# Fitting a nanobody to a TusA-family protein, one edit at a time

A tryptophan is the landmark of this site: a broad, flat, greasy ring on the surface of a small protein, right beside a cysteine and a proline. The target is a sulfurtransferase TusA family protein from a Candidatus Bathyarchaeota archaeon, and TusA proteins are best known as small sulfur carriers. The binder is a nanobody, a single antibody domain that reaches its target mainly through three loops, CDR1, CDR2 and CDR3. The structures and binding outcomes below all come from a structure prediction model; none was measured.

Target sequence: MDRLILDARGKMCPWPVLLTSEKLKTIDSGALIEVIVDYPPAKENVVRFAEMKGHVVVDVKEENGQWRIIIKKS

Starting binder sequence: QVQLVESGGGLVQAGGSLRLSCAASGSISPFALMGWYRQAPGKQRELVAAIYGDGPPAYADSVKGRFTLSRDNAKNTVYLQMNSLKPEDTAVYYCNVEDEDDYWGQGTQVTVSS

This is the structural model for those sequences.
């Protein structure tokens, strides 16, 4: 399943959460989005936001101070 | 169930100020995404300002330095202080709160005359 990619590197809070919220509204239930952040609070906030909205955080991959957050829209 | 009530809109001359309020009728998570959007006739709705949790607010480039977003958790209220208003700021302003659900106010008209 191809993932839609949202590159939020270089963005400070609340922009990663704001961009994630807006992108999730444009996709269908069951679709996957990959959110890329490079700031630890942004990773925590995107994960918390997605779970609060009832979506599933399928995976969080960390590499060299960057995180790829895989979210399945419920 | 949260209901949002906007107030503070109206007609103002260019260079003037207005303060918008958005009061929520129910419980809002301290980690809600809250903010203001606006829509001018014939244009798409656009972000004005937003805040997530207790973090710093974000602003659209067109309003930076002129608008200030704040929240008062004790009153379940967010405020948008709008200074140095321009005719280009004329729009219906909508309060948005994203908690477990996505809540919108009915909108308040802001008209800035030259």
């Amino acid at each position: 399943m191809d993932r839609l990619i949202l590159d939020a590197r270089g963005k400070m809070c609340p922009w990663p959460v704001l961009l994630t919220s807006e992108k999730l509204k444009t996709i269908d239930s069951g679709a996957l989005i990959e959110v890329i952040v490079d700031y630890p609070p942004a990773k925590e906030n995107v994960v918390r936001f997605a779970e609060m909205k009832g979506h599933v955080v399928v995976d969080v991959k960390e590499e060299n101070g960057q995180w790829r957050i895989i979210i399945k829209k419920s | 169930q949260v209901q949002l009530v906007e107030s503070g809109g109206g007609l103002v001359q260019a260079g003037g100020s207005l303060r918008l309020s958005c009061a929520a009728s129910g419980s809002i998570s301290p980690f809600a995404l809250m903010g203001w959007y606006r829509q001018a006739p014939g244009k798409q709705r656009e972000l004005v300002a937003a805040i997530y949790g207790d973090g710093p607010p974000a602003y659209a480039d067109s309003v930076k330095g002129r608008f200030t977003l704040s929240r008062d958790n004790a009153k379940n209220t967010v405020y948008l202080q709008m200074n140095s208003l321009k005719p280009e700021d004329t729009a219906v302003y909508y309060c948005n709160v994203e908690d477990e659900d996505d809540y919108w106010g009915q909108g308040t008209q802001v008209t800035v005359s030259s």

Residues are numbered sequentially along each chain, so the binder's numbers may differ from standard antibody schemes.

The tryptophan is W15, next to C13 and P14. Around it the target offers two kinds of surface. One is greasy: V17, L18, F49 and M52. The other is polar and largely positive: K25, R48 and K53, with S21, E22 and N45 among them. The starting nanobody sets L33, L47, A50 and Y52 against the greasy part, and E98 and D102 against the lysines.

Each design below changes the parent, meaning the best design so far.

## 1. F31->Y

F31 sits in CDR1, where its ring lies against the target's R48. The edit keeps the ring and adds a hydroxyl group.

When F31->Y is introduced into the parent, predicted binding holds steady, and the parent stays as it was. Y31 rests against R48 just as F31 did. The new hydroxyl finds no partner in the model, which probably explains why so little changes.

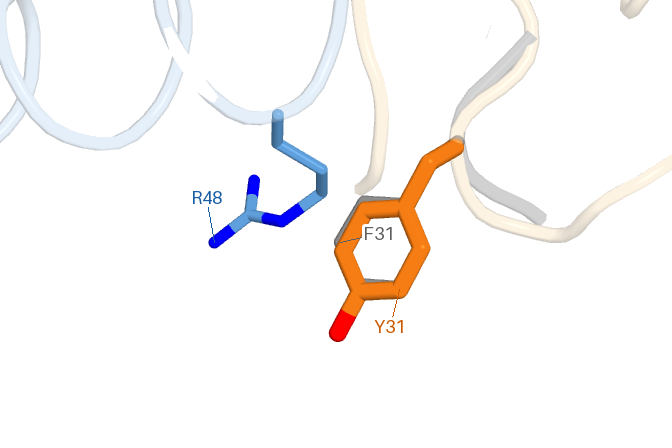
F31->Y in CDR1, with the old side chain in gray, the new one in orange and the target's R48 in blue. Dashes in these pictures mark polar contacts in a single prediction; the text goes by what most predictions agree on, which may be fewer bonds.

## 2. A58->G

A58 is in CDR2, where its small methyl group touches the target's P14 and W15. Glycine removes that methyl group, leaving no side chain at all.

Should the binder carry A58->G, its affinity for the target is predicted to rise. This design becomes the new parent. G58 only grazes P14 and W15, but nearby P56, also in CDR2, now rests against C13. One plausible reading is that the smaller residue lets the loop settle differently against this corner of the target.

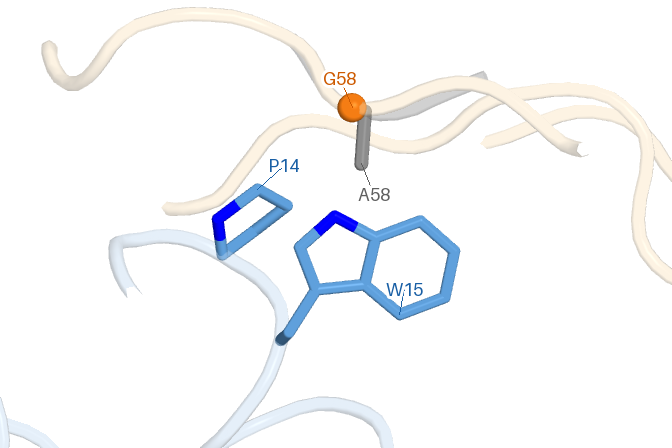
A58->G in CDR2, beside the target's P14 and W15.

## 3. D99->S

D99 is in CDR3. Its contribution comes from its backbone, which hydrogen-bonds to the target's K53. Serine swaps a charged side chain for a small, neutral one.

With D99->S in place, binding to the target is predicted to be about the same as for the parent, which is kept. S99 makes the same backbone hydrogen bond to K53. Since the backbone does the work here, the side chain's identity probably matters little.

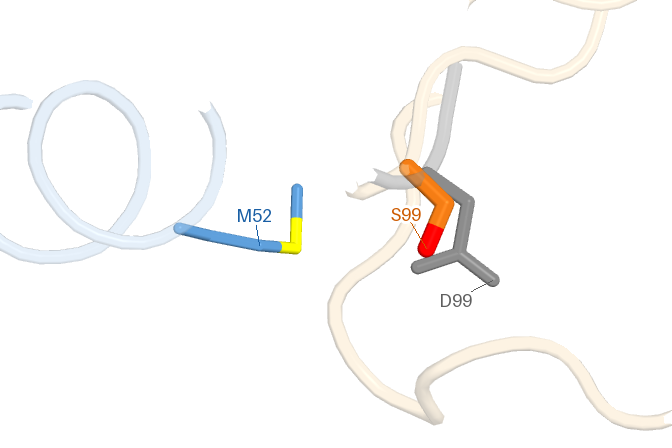
D99->S in CDR3, with the target's M52 nearby.

## 4. F31->D + G53->Y

This design returns to F31, the CDR1 residue against R48, and gives it a negative charge. It also changes G53, a CDR2 residue with no lasting contact with the target, to a large aromatic one.

Binding-wise, the F31->D + G53->Y variant is predicted to be unchanged, so the parent remains. D31 lies against both R48 and M52, and Y53 also reaches R48, while P56 loses its contact with C13. The gains near R48 may be offset by that loss, though the contacts alone can't settle it.

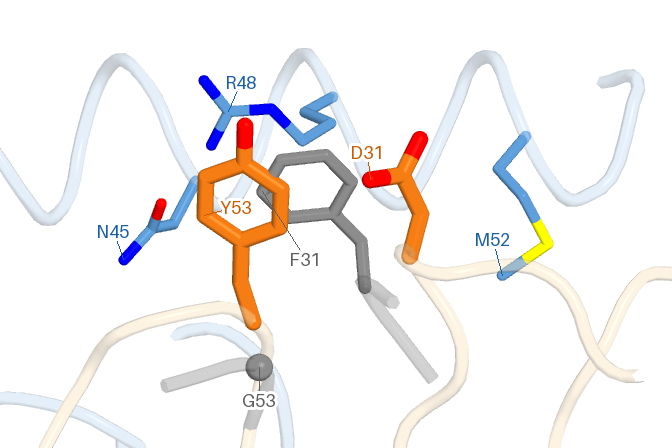
F31->D and G53->Y, near the target's N45, R48 and M52.

## 5. L33->S + Y52->F + G58->Y

Three positions change at once. L33, in CDR1, lies against the target's L18 and F49. Y52, in CDR2, touches P14, V17, N45 and F49. G58 grazes P14 and W15. The edits shrink the leucine to a polar serine, strip the tyrosine of its hydroxyl and put a bulky ring where glycine was.

L33->S + Y52->F + G58->Y in the binder, when compared with the parent, is predicted to produce far looser binding. The parent is kept. The model offers no trustworthy placement for this variant, so there are no new contacts to read. Serine is a poor match for a greasy pocket, which may contribute, but the three edits can't be separated.

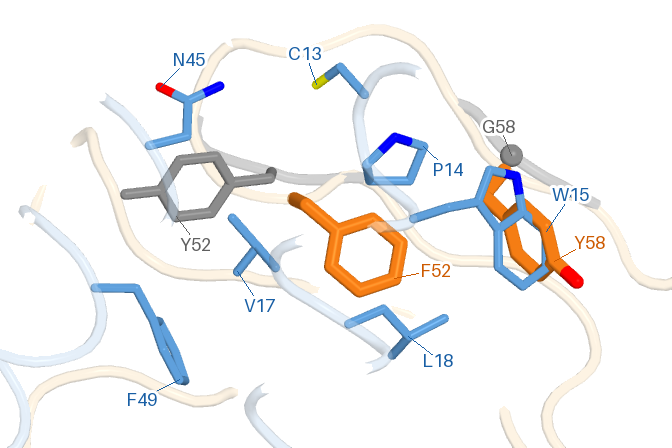
Y52->F and G58->Y laid onto the earlier design's pose, facing the target's P14, W15, V17 and F49.

## 6. L33->Y + P57->T + D99->G

L33 changes again, this time to a large aromatic residue with a polar tip. P57, a CDR2 proline that brushes P14, becomes threonine. D99, whose backbone bonds to K53, becomes glycine.

When L33->Y + P57->T + D99->G is introduced into the parent, predicted binding declines sharply, and the parent stays. Y33 reaches P14, V17 and L18 but gives up F49. T57 has no steady contact, while G99 keeps the backbone bond to K53. The damage spreads further: F31 leaves R48, and Y52 leaves V17 and N45. The binder's R45 does form a salt bridge with the target's E22, but it also sits near K25, which has the same charge. The larger side chain at position 33 may be shifting the whole interface, though the edits came together.

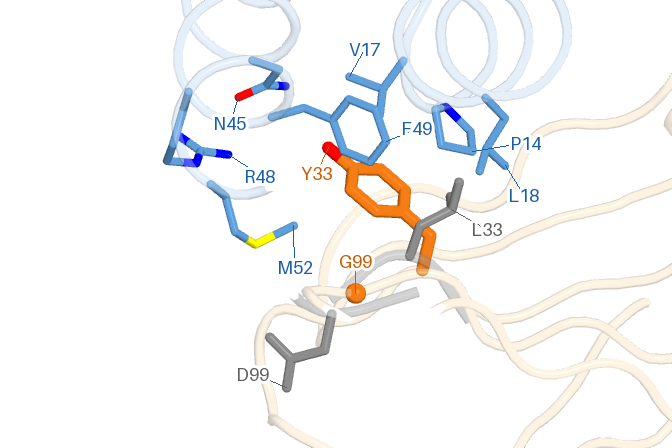
L33->Y and D99->G, among the target's V17, L18, F49 and M52.

## 7. F31->D + G53->Y + E100->P

This design combines the F31->D and G53->Y pair from design 4 with a third edit. E100 is in CDR3, where it only skims M52 and K53. Proline replaces its flexible, negative side chain with a compact, rigid, neutral one.

Should the binder carry F31->D + G53->Y + E100->P, its affinity for the target is predicted to rise, and it becomes the new parent. P100 rests against M52 and K53, and its backbone hydrogen-bonds to K53, taking over from D99, which loses its own bond there. D31 touches R48 and M52, and Y53 touches R48. Y52 also reaches R48, and its side chain hydrogen-bonds to the backbone of F49. Design 4 had the first two edits without this predicted gain, so the proline appears to make the difference, at least in their company. A greasy residue suits M52 better than a charged one does.

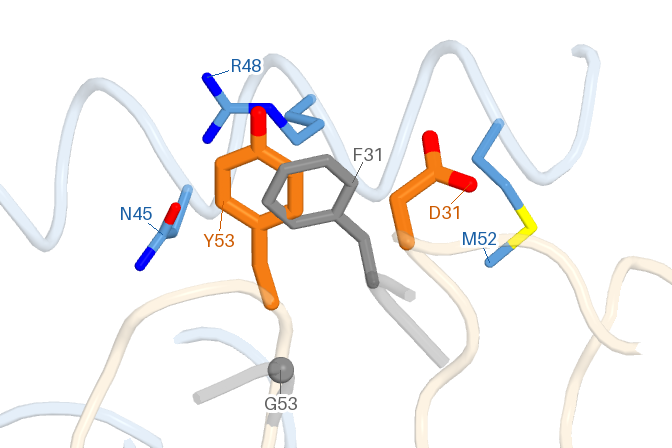
F31->D and G53->Y, near the target's N45, R48 and M52.

## 8. A32->N + A50->S + Y59->E

A32, in CDR1, grazes M52. A50, in CDR2, lies against L18. Y59, also in CDR2, grazes W15. All three edits make the side chain more polar, and the last adds a negative charge.

With A32->N + A50->S + Y59->E in place, binding to the target is predicted to be far weaker than for the parent, which is kept. S50 still touches L18 and E59 still grazes W15, while N32 has no steady contact. P56 regains C13, but D31 loses M52 and Y52 loses R48. Polar groups facing a greasy surface are a likely cost, but which edit matters most is unknown.

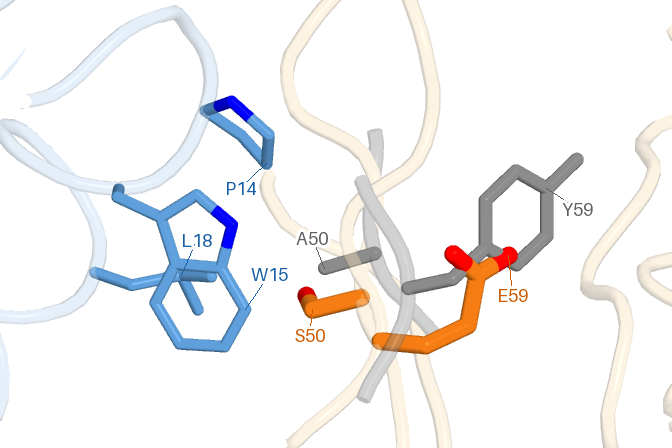
A50->S and Y59->E, beside the target's P14, W15 and L18.

## 9. A32->W

Here A32 changes alone, from one of the smallest side chains to the largest. In the parent it just grazes M52.

Binding-wise, the A32->W variant is predicted to be severely impaired, and the parent stays. W32 gains no steady contact of its own, and P100 loses its hold on M52. The likely reason is size: a spot that suits alanine may have no room for a double ring.

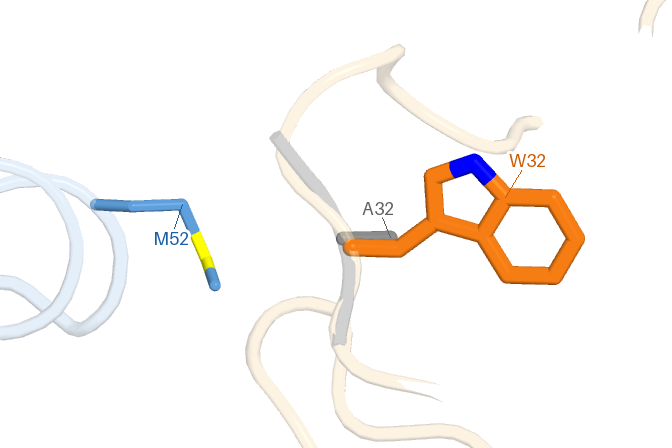
A32->W in CDR1, near the target's M52.

## 10. L33->E + G58->N

L33 now touches V17, L18 and F49, and the edit gives it a negative charge. G58, still grazing P14 and W15, gains a polar side chain.

L33->E + G58->N in the binder, when compared with the parent, is predicted to produce far looser binding, and the parent is kept. The model can't place this variant reliably. A charge buried among valine, leucine and phenylalanine would be costly, which makes L33->E a natural suspect, though G58->N may share the blame.

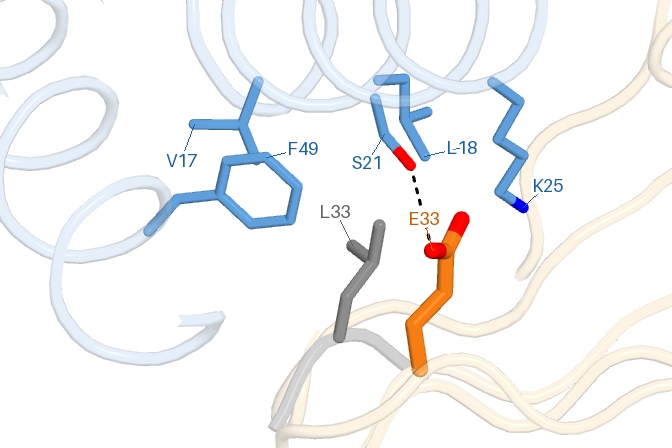
L33->E in CDR1, facing the target's V17, L18 and F49.

## 11. Y52->L + Y53->W + G58->Y

Y52 is by now a hub: it touches V17, N45, R48 and F49, and its side chain hydrogen-bonds to the backbone of F49. Neighboring Y53 rests on R48. The edits turn Y52 into leucine, Y53 into tryptophan and G58 into tyrosine.

When Y52->L + Y53->W + G58->Y is introduced into the parent, binding is predicted to decline sharply, and the parent stays. Again there is no dependable pose. Leucine is greasy but can't make tyrosine's side-chain hydrogen bond, a plausible part of the loss. The other two edits can't be ruled out.

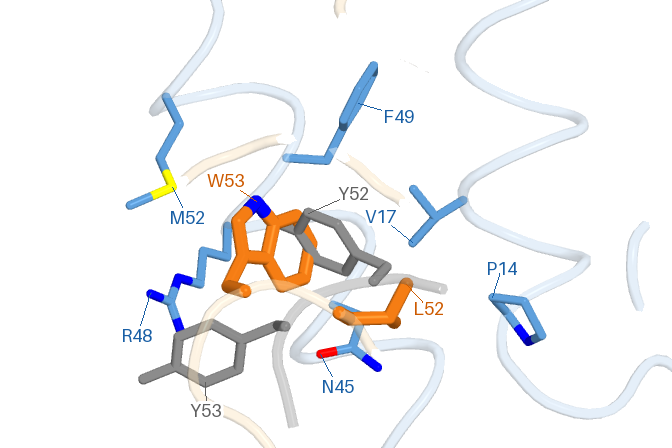
Y52->L and Y53->W, near the target's V17, N45, R48 and F49.

## 12. Y59->F + E98->R + D102->R

E98, in CDR3, forms salt bridges with K25 and K53 and a hydrogen bond to S21. D102, also in CDR3, forms a salt bridge with K25. Both become arginine, reversing their charge. Y59, which grazes W15, loses its hydroxyl.

Should the binder carry Y59->F + E98->R + D102->R, its affinity for the target is predicted to fall steeply, so the parent is kept. No reliable pose emerges. Arginines facing lysines should repel rather than attract, the likeliest reason, although the three edits were never tried apart.

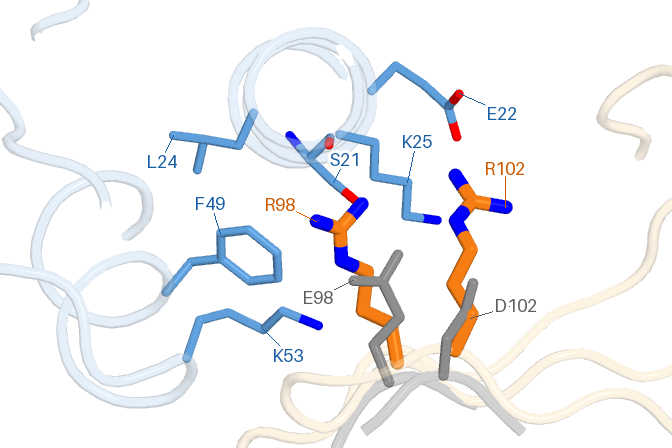
E98->R and D102->R laid onto the earlier design's pose, facing the target's S21, K25 and K53.

## 13. M34->I + I51->L

M34, in CDR1, and I51, in CDR2, have no steady contact with the target. Both edits swap one greasy side chain for another of similar size.

With M34->I + I51->L in place, binding to the target is predicted to be stronger than for the parent, and this design becomes the new one. I34 still has no steady contact, L51 merely grazes P14, and P100 no longer rests against K53. The contacts don't explain the gain. Subtle changes in how the loops are supported are possible, but that is a guess.

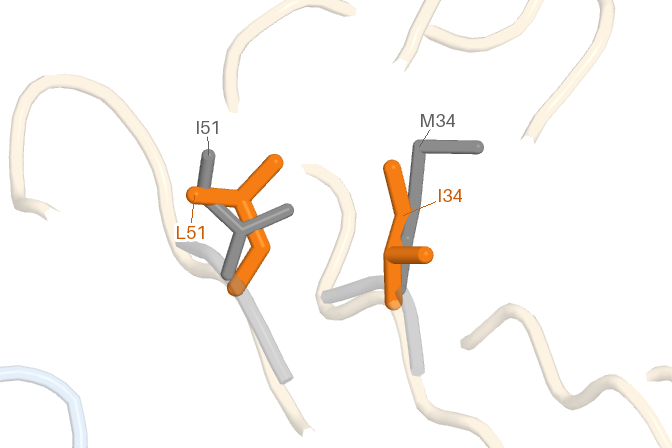
M34->I and I51->L, at positions with no target residue close by.

## 14. Y52->D

Y52 changes alone, trading its aromatic ring for a short, negative side chain. In the parent it touches V17, N45, R48 and F49 and bonds to the backbone of F49.

Binding-wise, the Y52->D variant is predicted to be severely impaired, and the parent stays. D52 still touches V17 and N45, adds P14 and hydrogen-bonds to N45. It loses R48, F49 and the bond to F49's backbone. The new polar contact evidently doesn't make up for the missing ring in the prediction.

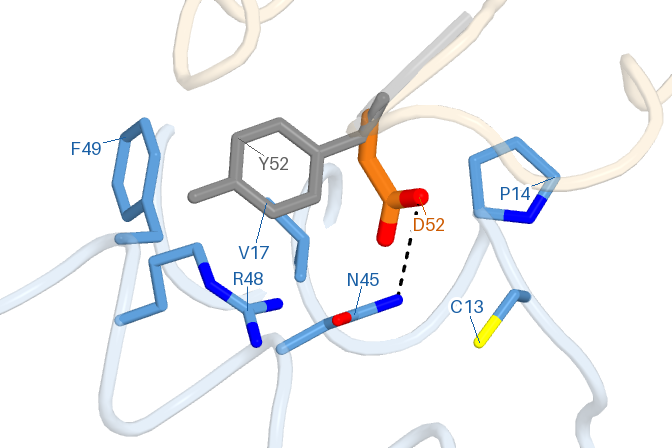
Y52->D in CDR2, near the target's V17, N45, R48 and F49.

## 15. L33->F + P56->R

L33, against V17, L18 and F49, becomes a larger but still greasy phenylalanine. P56, a CDR2 residue grazing C13 and P14, becomes a long, positive arginine.

L33->F + P56->R in the binder, when compared with the parent, is predicted to produce far looser binding, and the parent is kept. The model gives no reliable pose. Phenylalanine may be too bulky for leucine's space, but P56->R could be equally responsible.

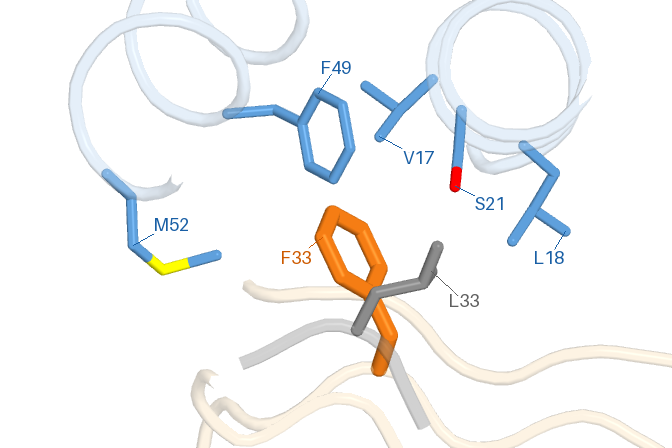
L33->F in CDR1, facing the target's V17, L18, F49 and M52.

## 16. P57->K

P57, in CDR2, grazes P14. The edit replaces a rigid ring with a long, flexible, positive side chain.

When P57->K is introduced into the parent, predicted binding declines sharply, and the parent stays. K57 still grazes P14, and P56 even rests against C13 again, so the contacts don't account for the drop. Losing proline's stiffness may disturb the loop, but this is only a possibility.

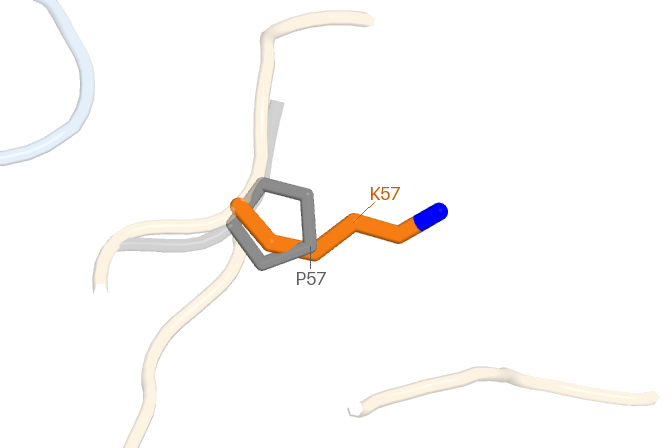
P57->K in CDR2, with no target residue close enough to show.

## The final design

The best design overall is the one from design 13. It carries A58->G, F31->D, G53->Y, E100->P, M34->I and I51->L, and its predicted binding is far better than the starting nanobody's.

Final binder sequence: QVQLVESGGGLVQAGGSLRLSCAASGSISPDALIGWYRQAPGKQRELVAALYYDGPPGYADSVKGRFTLSRDNAKNTVYLQMNSLKPEDTAVYYCNVEDPDDYWGQGTQVTVSS

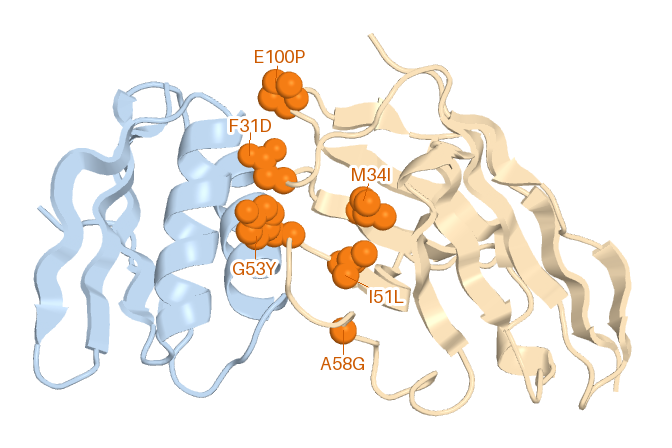
The whole final complex, with the target in pale blue, the binder in pale orange and the side chains that differ from the start as orange spheres.

## What this target wants from a binder

The predictions favor a greasy center with acidic residues beside it. At position 33, leucine fits against V17, L18 and F49. Serine, tyrosine, glutamate and phenylalanine all appear in designs predicted to be far worse, though always with other edits. L47, never changed, covers W15 and L18.

Position 52 wants tyrosine, which combines an aromatic ring with a side-chain hydrogen bond to F49's backbone. Aspartate alone is predicted to be very costly there. Position 100 favors proline against M52, at least alongside D31 and Y53. Those two lie against R48, but their separate value is untested.

Toward K25 and K53, the predictions favor keeping acids at 98 and 102, and reversing both charges looks risky. At position 99 the side chain seems to matter little.

Space is limited too. Glycine is favored over alanine at 58, and tryptophan at 32 is predicted to be very harmful. Proline is worth keeping at 57, even though its contacts don't show why. The safest course is to leave the greasy center and the acids alone, and to look for gains at the edges and in the residues that support the loops.